# Reshaping a nanobody against a DUF4313 domain

The starting design is a 125-residue nanobody with no well-defined way of sitting on its target, a DUF4313 domain-containing protein from Bacteroidales. All structures and binding outcomes here are computed, and none is measured.

Target sequence: MTGMHEKYSWEGIKFEIVFEDSQGNPLDAENMVFRFIYRDEAGQSCIISQNGDERINCVFRDGKLIGIFEPNTFRRGILTVERRFCREDPDFEKGYCPYGRQEATNIKII

Starting nanobody: QVQLQESGGGLVQAGGSLRLSCAASGRSINEFVMGWFRKAPGKEREFVAAIQPSDDSTYYADSVKGRFAFSRDNAKNTVYLQMNSLKPEDTAVYYCVAIEAKSSGANRERIREYWGQGTQVTVSS

Here is the predicted structure of the unmutated complex.
Amino acid sequence: MTGMHEKYSWEGIKFEIVFEDSQGNPLDAENMVFRFIYRDEAGQSCIISQNGDERINCVFRDGKLIGIFEPNTFRRGILTVERRFCREDPDFEKGYCPYGRQEATNIKII
Amino acid sequence: QVQLQESGGGLVQAGGSLRLSCAASGRSINEFVMGWFRKAPGKEREFVAAIQPSDDSTYYADSVKGRFAFSRDNAKNTVYLQMNSLKPEDTAVYYCVAIEAKSSGANRERIREYWGQGTQVTVSS
Repeated sequence: MTGMHEKYSWEGIKFEIVFEDSQGNPLDAENMVFRFIYRDEAGQSCIISQNGDERINCVFRDGKLIGIFEPNTFRRGILTVERRFCREDPDFEKGYCPYGRQEATNIKII
Repeated sequence: QVQLQESGGGLVQAGGSLRLSCAASGRSINEFVMGWFRKAPGKEREFVAAIQPSDDSTYYADSVKGRFAFSRDNAKNTVYLQMNSLKPEDTAVYYCVAIEAKSSGANRERIREYWGQGTQVTVSS
């Protein structure tokens, strides 16, 4: 069982974002289209997204997709995330569609 | 590891109906965002419908809204796509998808996609 990972609000946070097929083989993350919306318990929010070469709060480096929150992005509490995985769909703003629901992460800001 | 078995595709005349089924085994459909996608020859794979696991909220591509209805049966661990008023442009291979995401260790977000094998839907004019 994975425990809670505590981070001070002044820490930067980096994490790899990995897409896998049903057998656990890595998929090519560089071409995935997504929007992840993170929220803390103090009302702060931050988006990590990729759509083609347009990236917000993430970089593709050395074959890995890395999400990044700058220091002081969040103030406190357990981060929750809503994950949206985009397809070309003219009914959604810029092709995003609402796949996900708000879920707790294993990250707590202290 | 969830395994997805699609069924219900076939040949139908324009204006007709089909009901697709996607039976899941190994894990509960309540663990996933369940969706349907389709791939027509010469086109990119496109979103058709999704259903949230907790409250049955459903989402549809504009091209199918009002004609398709996505539902689930938790007792049978199965989701359904009722397709009405079918048009030739609905012709495609339809795929059932289960998407899960979870944090894995301090430094990793993991998104895993489970895809069915696809079922052919052909709508003749």

Numbering runs sequentially along each chain and follows no antibody scheme. Target residues are always marked as such; all others belong to the nanobody, whose variable loops are CDR1, CDR2 and CDR3. Each step modifies the incumbent, the best design so far, and its substitutions carry forward only if the result ranks higher.

## 1. Ala101Lys and Tyr114Arg

Both substitutions add positive charge to CDR3, at positions with no assignable contacts. Predicted binding is reduced. The variant has no reliable placement either, so there is no structural explanation to offer.

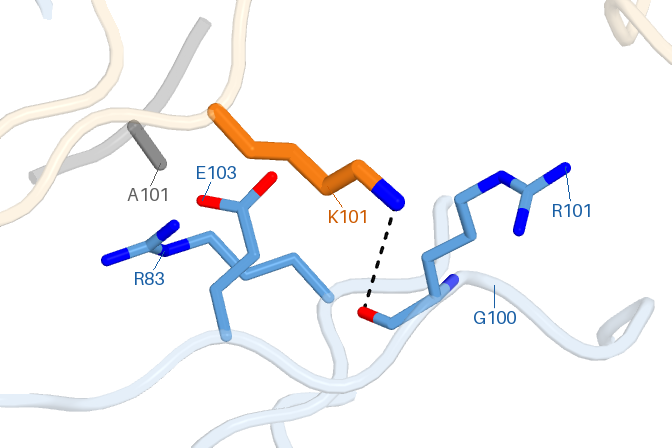
Ala101Lys with target Arg83, Gly100, Arg101 and Glu103; close-ups show the old side chain in gray, the new one in orange and target residues in blue. Here and below, any dashes link polar atoms that lie close in one sampled model; a bond that most other predictions lack is treated as absent in the text.

## 2. Tyr59Met, Ala106Leu and Arg108Leu

Nonpolar side chains replace Tyr59 in CDR2 and Ala106 and Arg108 in CDR3, none of which has a known partner. The variant ranks lower than the start. Its position on the target remains uncertain, as does the cause.

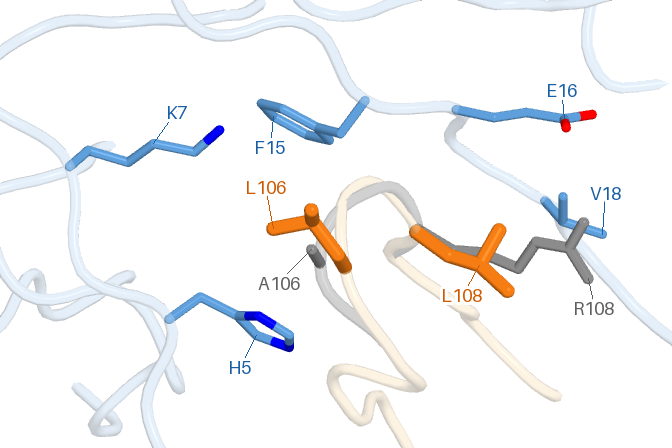
Arg108Leu and Ala106Leu with target His5, Lys7, Phe15, Glu16 and Val18.

## 3. Gln52Glu and Glu113Tyr

CDR2 gains an acid, while CDR3 trades one for an aromatic ring. Neither old residue has defined contacts. Predicted binding is improved, and this design becomes the incumbent.

An interface now emerges. Glu52 rests against target Tyr99. Tyr113 lies against target Phe19, and its backbone hydrogen-bonds to the backbone of target Glu20 and Ser22. Removing an acid near target Glu20 while covering a hydrophobic ring may help seat CDR3, though either substitution could be responsible.

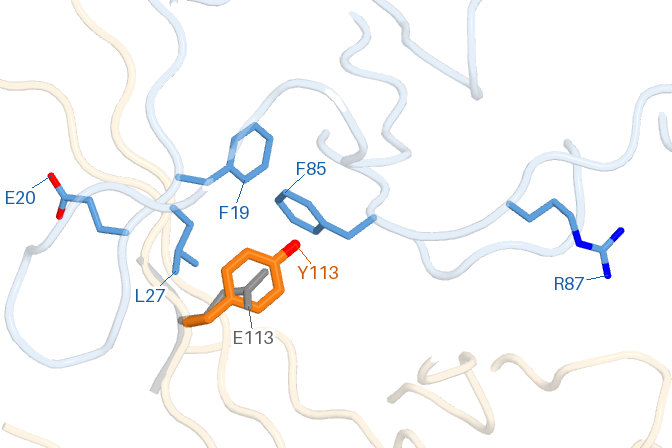
Glu113Tyr with target Phe19, Glu20, Leu27, Phe85 and Arg87.

## 4. Val33Ala, Pro53Lys and Ser104Glu

Val33 in CDR1 grazes target Gly100, Pro53 in CDR2 has no consistent partner, and Ser104 in CDR3 just reaches target Thr2. The variant is a better predicted binder, so all three substitutions stay.

Ala33 fits against target Tyr99, Lys53 forms a salt bridge with target Glu103, and Glu104 brushes target Asn106. Elsewhere, framework Phe47 meets target Cys97, Asp55 pairs with target Arg101, and Ser103 touches target Thr105. The spread of these gains suggests a closer fit overall.

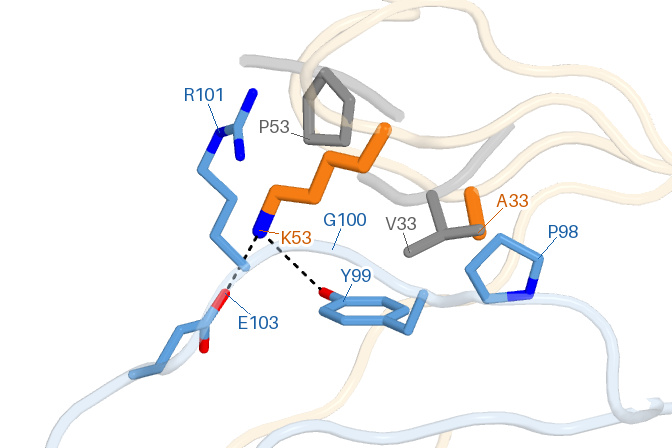
Pro53Lys and Val33Ala with target Pro98, Tyr99, Gly100, Arg101 and Glu103.

## 5. Tyr113His and Tyr114Gln

At the end of CDR3, Tyr113 covers target Phe19 and Tyr114 leans on target Ser22. Replacing them reduces predicted binding.

His113 touches target Phe19 and Leu27, keeping the backbone bond to target Glu20 but losing that to target Ser22. Gln114 hydrogen-bonds to that serine, yet Arg112 loses contact with target Asp21 and Ser22. The end of the loop appears to loosen.

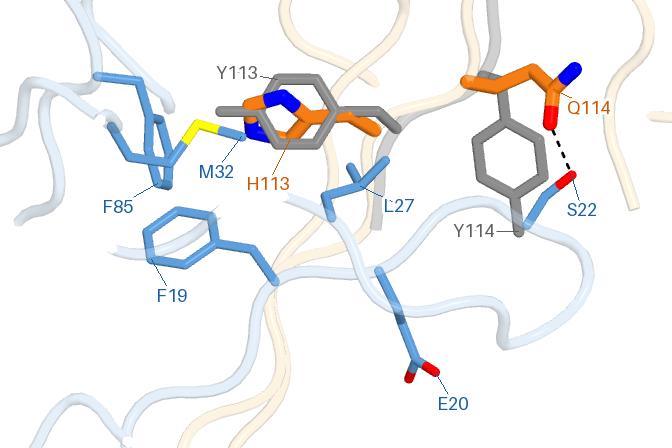
Tyr113His and Tyr114Gln with target Phe19, Glu20, Ser22 and Leu27.

## 6. Glu104Asn and Glu109Trp

In CDR3, Glu104 only skims target Asn106. Glu109 contacts target Phe15 and Ile17, pairs its backbone with target Glu16 and Val18, hydrogen-bonds to target Tyr38 and forms a salt bridge with target Arg83.

The variant ranks far lower and has no dependable placement. Position 109 is the likelier cause, since tryptophan adds bulk and cannot balance the arginine's charge.

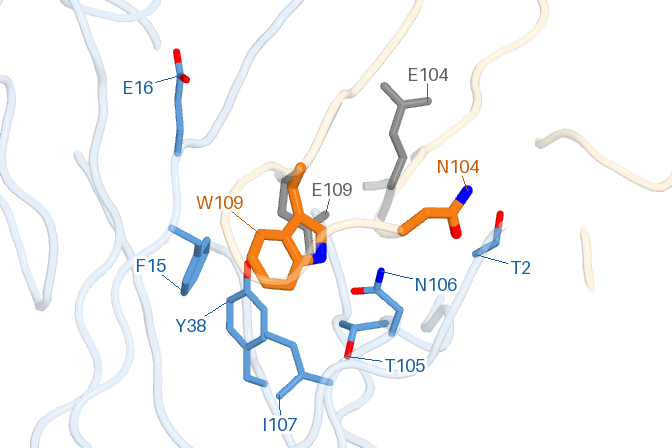
Glu109Trp and Glu104Asn with target Phe15, Glu16, Tyr38 and Asn106.

## 7. Ala50Gln, Ser54Tyr and Ile99Val

In CDR2, Ala50 makes no lasting contact and Ser54 grazes target Arg101. Ile99 in CDR3 sits against target Phe85 and Tyr99. The result is a poorer predicted binder.

Gln50 reaches target Pro98 and Tyr99, Tyr54 meets target Arg101 and Glu103, and Val99 touches target Phe85 and Pro98. However, the nanobody shifts, separating Phe47 from target Cys97 and Ser103 from target Thr105. The added contacts may come at the expense of overall fit.

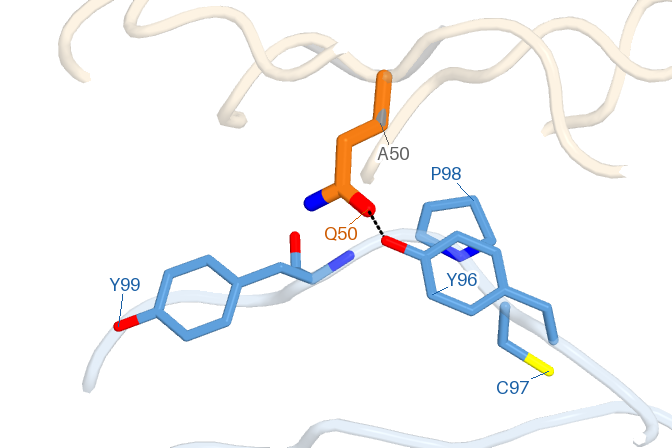
Ala50Gln with target Tyr96, Cys97, Pro98 and Tyr99, the old binder overlaid on the new pose.

## 8. Tyr59Trp and Ile111Trp

Tyr59 in CDR2 rests on target Pro98. Ile111 in CDR3 pairs its backbone with target Val18 and Glu20 and nestles among target Phe19, Phe36 and Phe85. With tryptophan at both positions, predicted binding is sharply reduced.

No clear binding arrangement survives. Crowding among the phenylalanines is plausible, although Trp59 could also contribute.

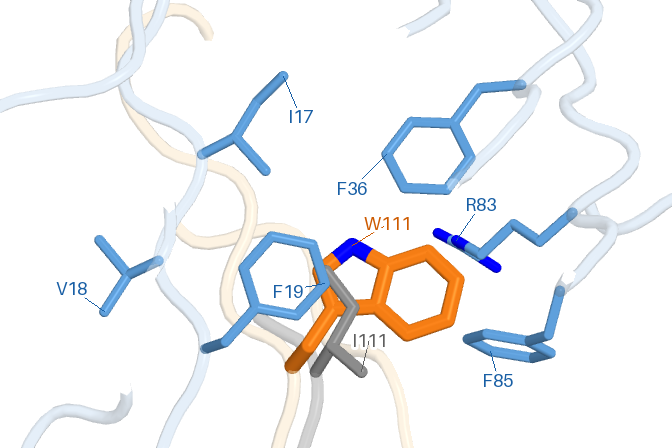
Ile111Trp with target Val18, Phe19, Phe36, Arg83 and Phe85.

## 9. Lys102Asp, Ser103Asn and Asn107Leu

Within CDR3, Lys102 lightly touches target Arg83, while Ser103 hydrogen-bonds to it and contacts target Thr105. Asn107 lies on target Phe15 and bonds to the backbone of target Glu16.

This variant is expected to be a much weaker binder, and it cannot be placed reliably. The small polar residues may support the loop's shape, but the three effects cannot be separated.

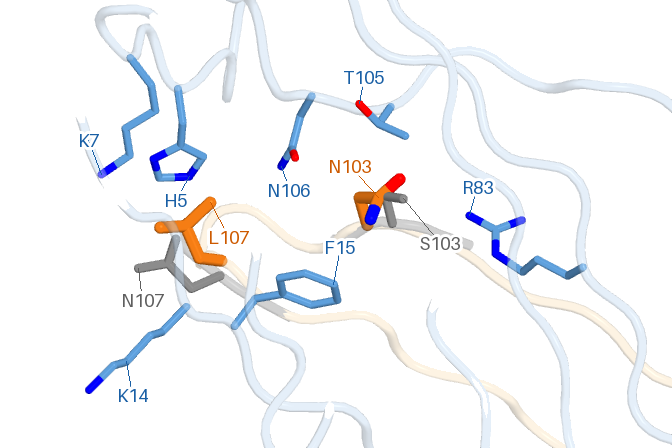
Asn107Leu and Ser103Asn with target Lys14, Phe15, Arg83 and Thr105.

## 10. Asp55Trp and Ala106Pro

Asp55 in CDR2 forms a salt bridge with target Arg101, and Ala106 in CDR3 has only glancing contact with target His5. The variant ranks far higher and takes over as incumbent.

Trp55 now lies against target Arg101, and Pro106 against target His5. An indole ring offers arginine a broad surface, which may be worth more than an exposed salt bridge. Proline restricts the backbone and may hold CDR3 near its bound shape. Either or both could explain the gain.

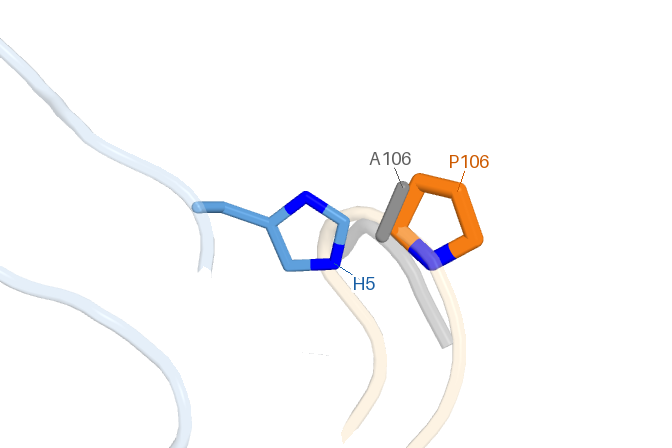
Ala106Pro with target His5.

## 11. Glu109Lys, Ile111Thr and Arg112Glu

Along CDR3, Glu109 pairs with target Arg83, Ile111 occupies the target's phenylalanine cluster, and Arg112 forms a salt bridge with target Glu20. Predicted binding is greatly reduced, with no settled pose.

The charge reversals would put like charges together in the incumbent's arrangement, and threonine would bring a hydroxyl into a hydrophobic patch. Any of these could disrupt the interface.

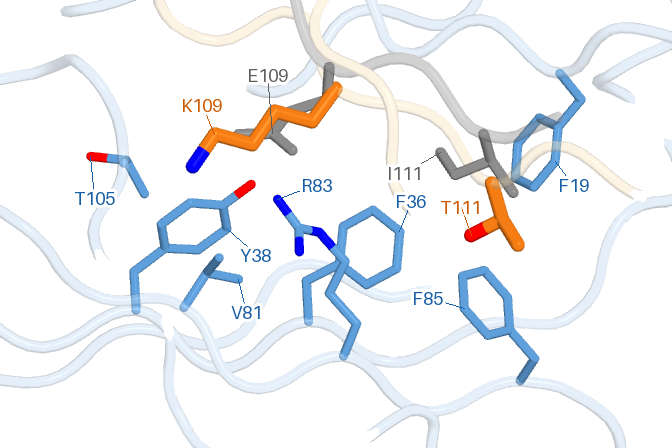
Glu109Lys and Ile111Thr, overlaid on the earlier design's pose, with target Phe19, Phe36, Tyr38, Arg83 and Phe85.

## 12. Arg110Lys and Ile111Trp

Arg110 touches target Glu20, while its CDR3 neighbor Ile111 faces the target's phenylalanines. Substituting both gives a much poorer predicted binder.

Lys110 gains a salt bridge with target Glu20. Trp111 keeps isoleucine's contacts and also reaches target Arg83 and Tyr99, while Ile99 loses its contact with that tyrosine. As in step 8, tryptophan may be too bulky, though neither step tests it alone. Touching more residues need not mean fitting better.

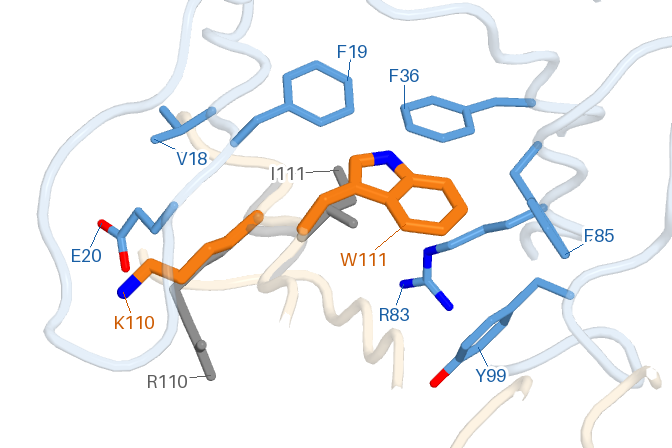
Ile111Trp and Arg110Lys with target Phe19, Glu20, Phe36, Arg83, Phe85 and Tyr99.

## 13. Tyr59Lys, Ala101Tyr and Ile111Tyr

Tyr59 covers target Pro98, and Ile111 sits in the aromatic cluster. Ala101 in CDR3 tucks against target Arg83 and Tyr99, its backbone hydrogen-bonding to the latter.

The design ranks far lower, and its placement becomes uncertain. The new rings may overfill the space beneath CDR3, while lysine lacks the flat face that Tyr59 offers the target's proline.

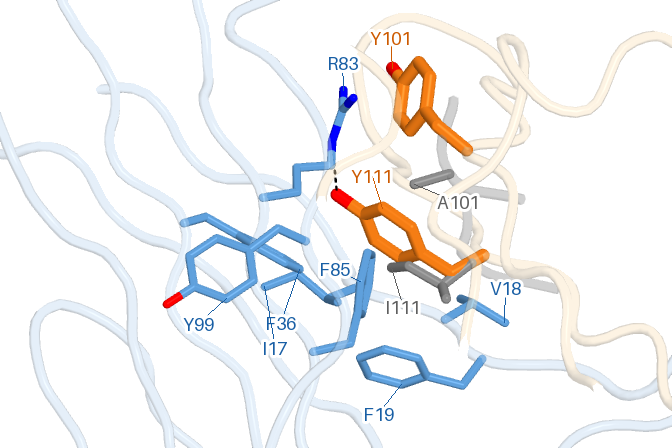
Ile111Tyr and Ala101Tyr with target Phe19, Phe36, Arg83, Phe85 and Tyr99.

## 14. Arg108Tyr and Ile111Leu

Arg108 in CDR3 lies across target Val18 and forms a salt bridge with target Glu20. Ile111, among the phenylalanines, changes to its isomer. A much weaker binder is expected.

Leu111 keeps the same partners. Tyr108 touches target Glu16 and Val18 but cannot make the salt bridge, and Arg112 no longer nestles against target Glu20. Losing positive charge beside this acidic strand is a reasonable explanation, though leucine's different branching may also matter.

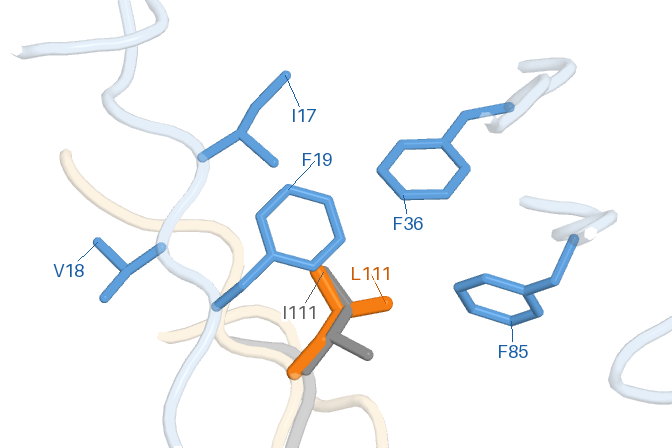
Ile111Leu with target Ile17, Val18, Phe19, Phe36 and Phe85.

## 15. Ser57Ala and Asn107Gly

Ser57 in CDR2 just reaches target Arg101, and Asn107 in CDR3 rests on target Phe15. Trimming both reduces predicted binding.

Ala57 has no regular partner. Gly107 preserves the backbone bond to target Glu16 but loses the phenylalanine contact. That loss, together with glycine's flexibility, may account for the decline.

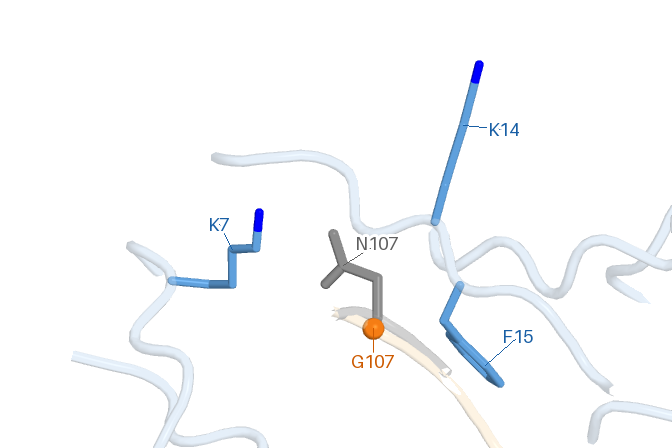
Asn107Gly with target Lys7, Lys14 and Phe15.

## 16. Lys53Pro and Trp55Asp

Both CDR2 positions return to their starting residues. Lys53 has a salt bridge to target Glu103 and a backbone bond to target Tyr99, while Trp55 covers target Arg101. The variant ranks far lower.

Pro53 touches target Arg101, and Asp55 does not recover its earlier salt bridge. Glu52 loses target Pro98, and target Tyr99 loses its contact with Ile99 and its hydrogen bond with Ala101. Proline has neither a charge nor a backbone NH, which, along with the missing indole, may unsettle this whole patch.

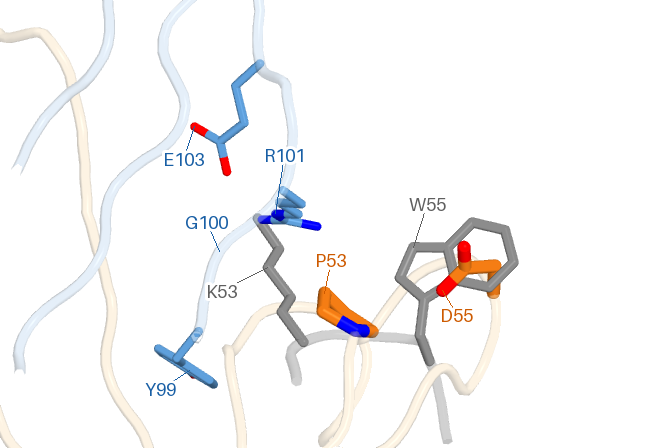
Lys53Pro and Trp55Asp with target Tyr99, Gly100, Arg101 and Glu103.

## 17. Glu52Val, Ala101Phe and Asn107Ser

Glu52 contacts target Pro98 and Gly100 and pairs with target Arg101. Ala101 adjoins target Arg83 and Tyr99, and Asn107 meets target Phe15. Predicted binding is markedly reduced.

Val52 retains only target Gly100, Phe101 only target Arg83, and Ser107 only the backbone bond to target Glu16. Lys53 also lets go of target Tyr99. A new salt bridge from Arg108 to target Glu16 apparently cannot offset these losses.

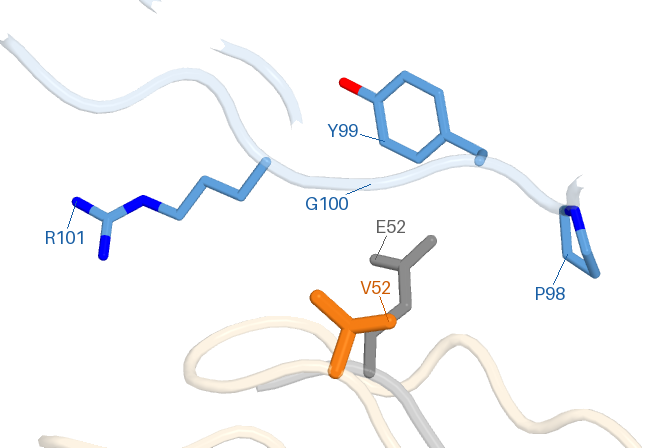
Glu52Val with target Pro98, Tyr99, Gly100 and Arg101.

## 18. Ile99Tyr and Tyr113Arg

Near opposite ends of CDR3, Ile99 touches target Tyr99 and Tyr113 covers target Phe19. The variant is a far poorer predicted binder.

The nanobody's new Tyr99 contacts target Phe85 and Tyr99. Arg113 keeps the backbone bonds and gains a salt bridge with target Glu88, but leaves target Phe19. The charge pair may be a poor exchange for aromatic packing, or the larger residue at 99 may strain the fit.

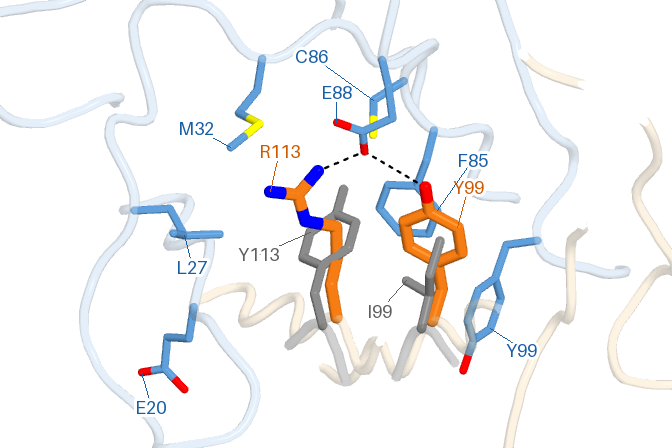
Tyr113Arg and Ile99Tyr with target Glu20, Phe85, Glu88 and Tyr99.

## The final design and what the target favors

The incumbent from step 10 is the best design overall, ranking far higher than the start and having a confidently predicted interface. It carries Val33Ala, Gln52Glu, Pro53Lys, Asp55Trp, Ser104Glu, Ala106Pro and Glu113Tyr.

Final nanobody: QVQLQESGGGLVQAGGSLRLSCAASGRSINEFAMGWFRKAPGKEREFVAAIEKSWDSTYYADSVKGRFAFSRDNAKNTVYLQMNSLKPEDTAVYYCVAIEAKSEGPNRERIRYYWGQGTQVTVSS

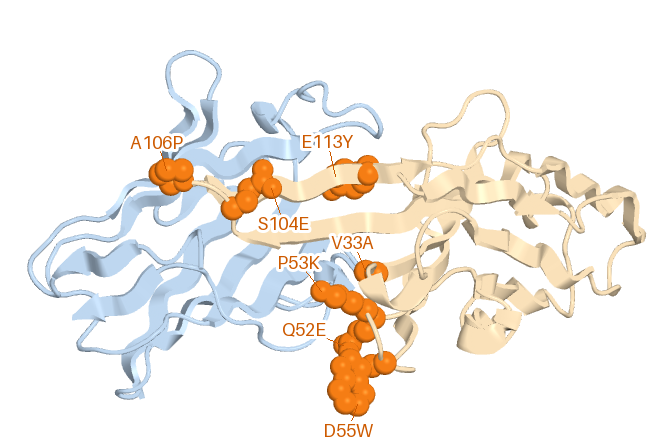
The final complex, with the target in pale blue, the nanobody in pale orange and side chains that differ from the start as orange spheres.

The predictions favor a CDR3 that runs alongside the target's strand, with the backbones of residues 107, 109, 111 and 113 bonding to target Glu16, Val18, Glu20 and Ser22. Its preferred side chains complement that surface: Glu109 for target Arg83, Arg108 and Arg112 for target Glu20, compact hydrophobic Ile111 for the phenylalanine cluster, and aromatic Tyr113 for target Phe19. Pro106 and Asn107 cover target His5 and Phe15.

They also favor a second patch around target Tyr99, met by small Ala33 and Ala101 and aliphatic Ile99. Here CDR2 supplies acidic Glu52 and aromatic Trp55 for target Arg101, basic Lys53 for target Glu103, and Tyr59 for target Pro98.

Since every step combines substitutions, individual preferences remain inferences. Taken together, the predictions argue against large rings at 101 or 111, against removing or reversing the paired charges at 52, 53, 108, 109 and 112, and against gaining a local contact at the cost of either patch's fit.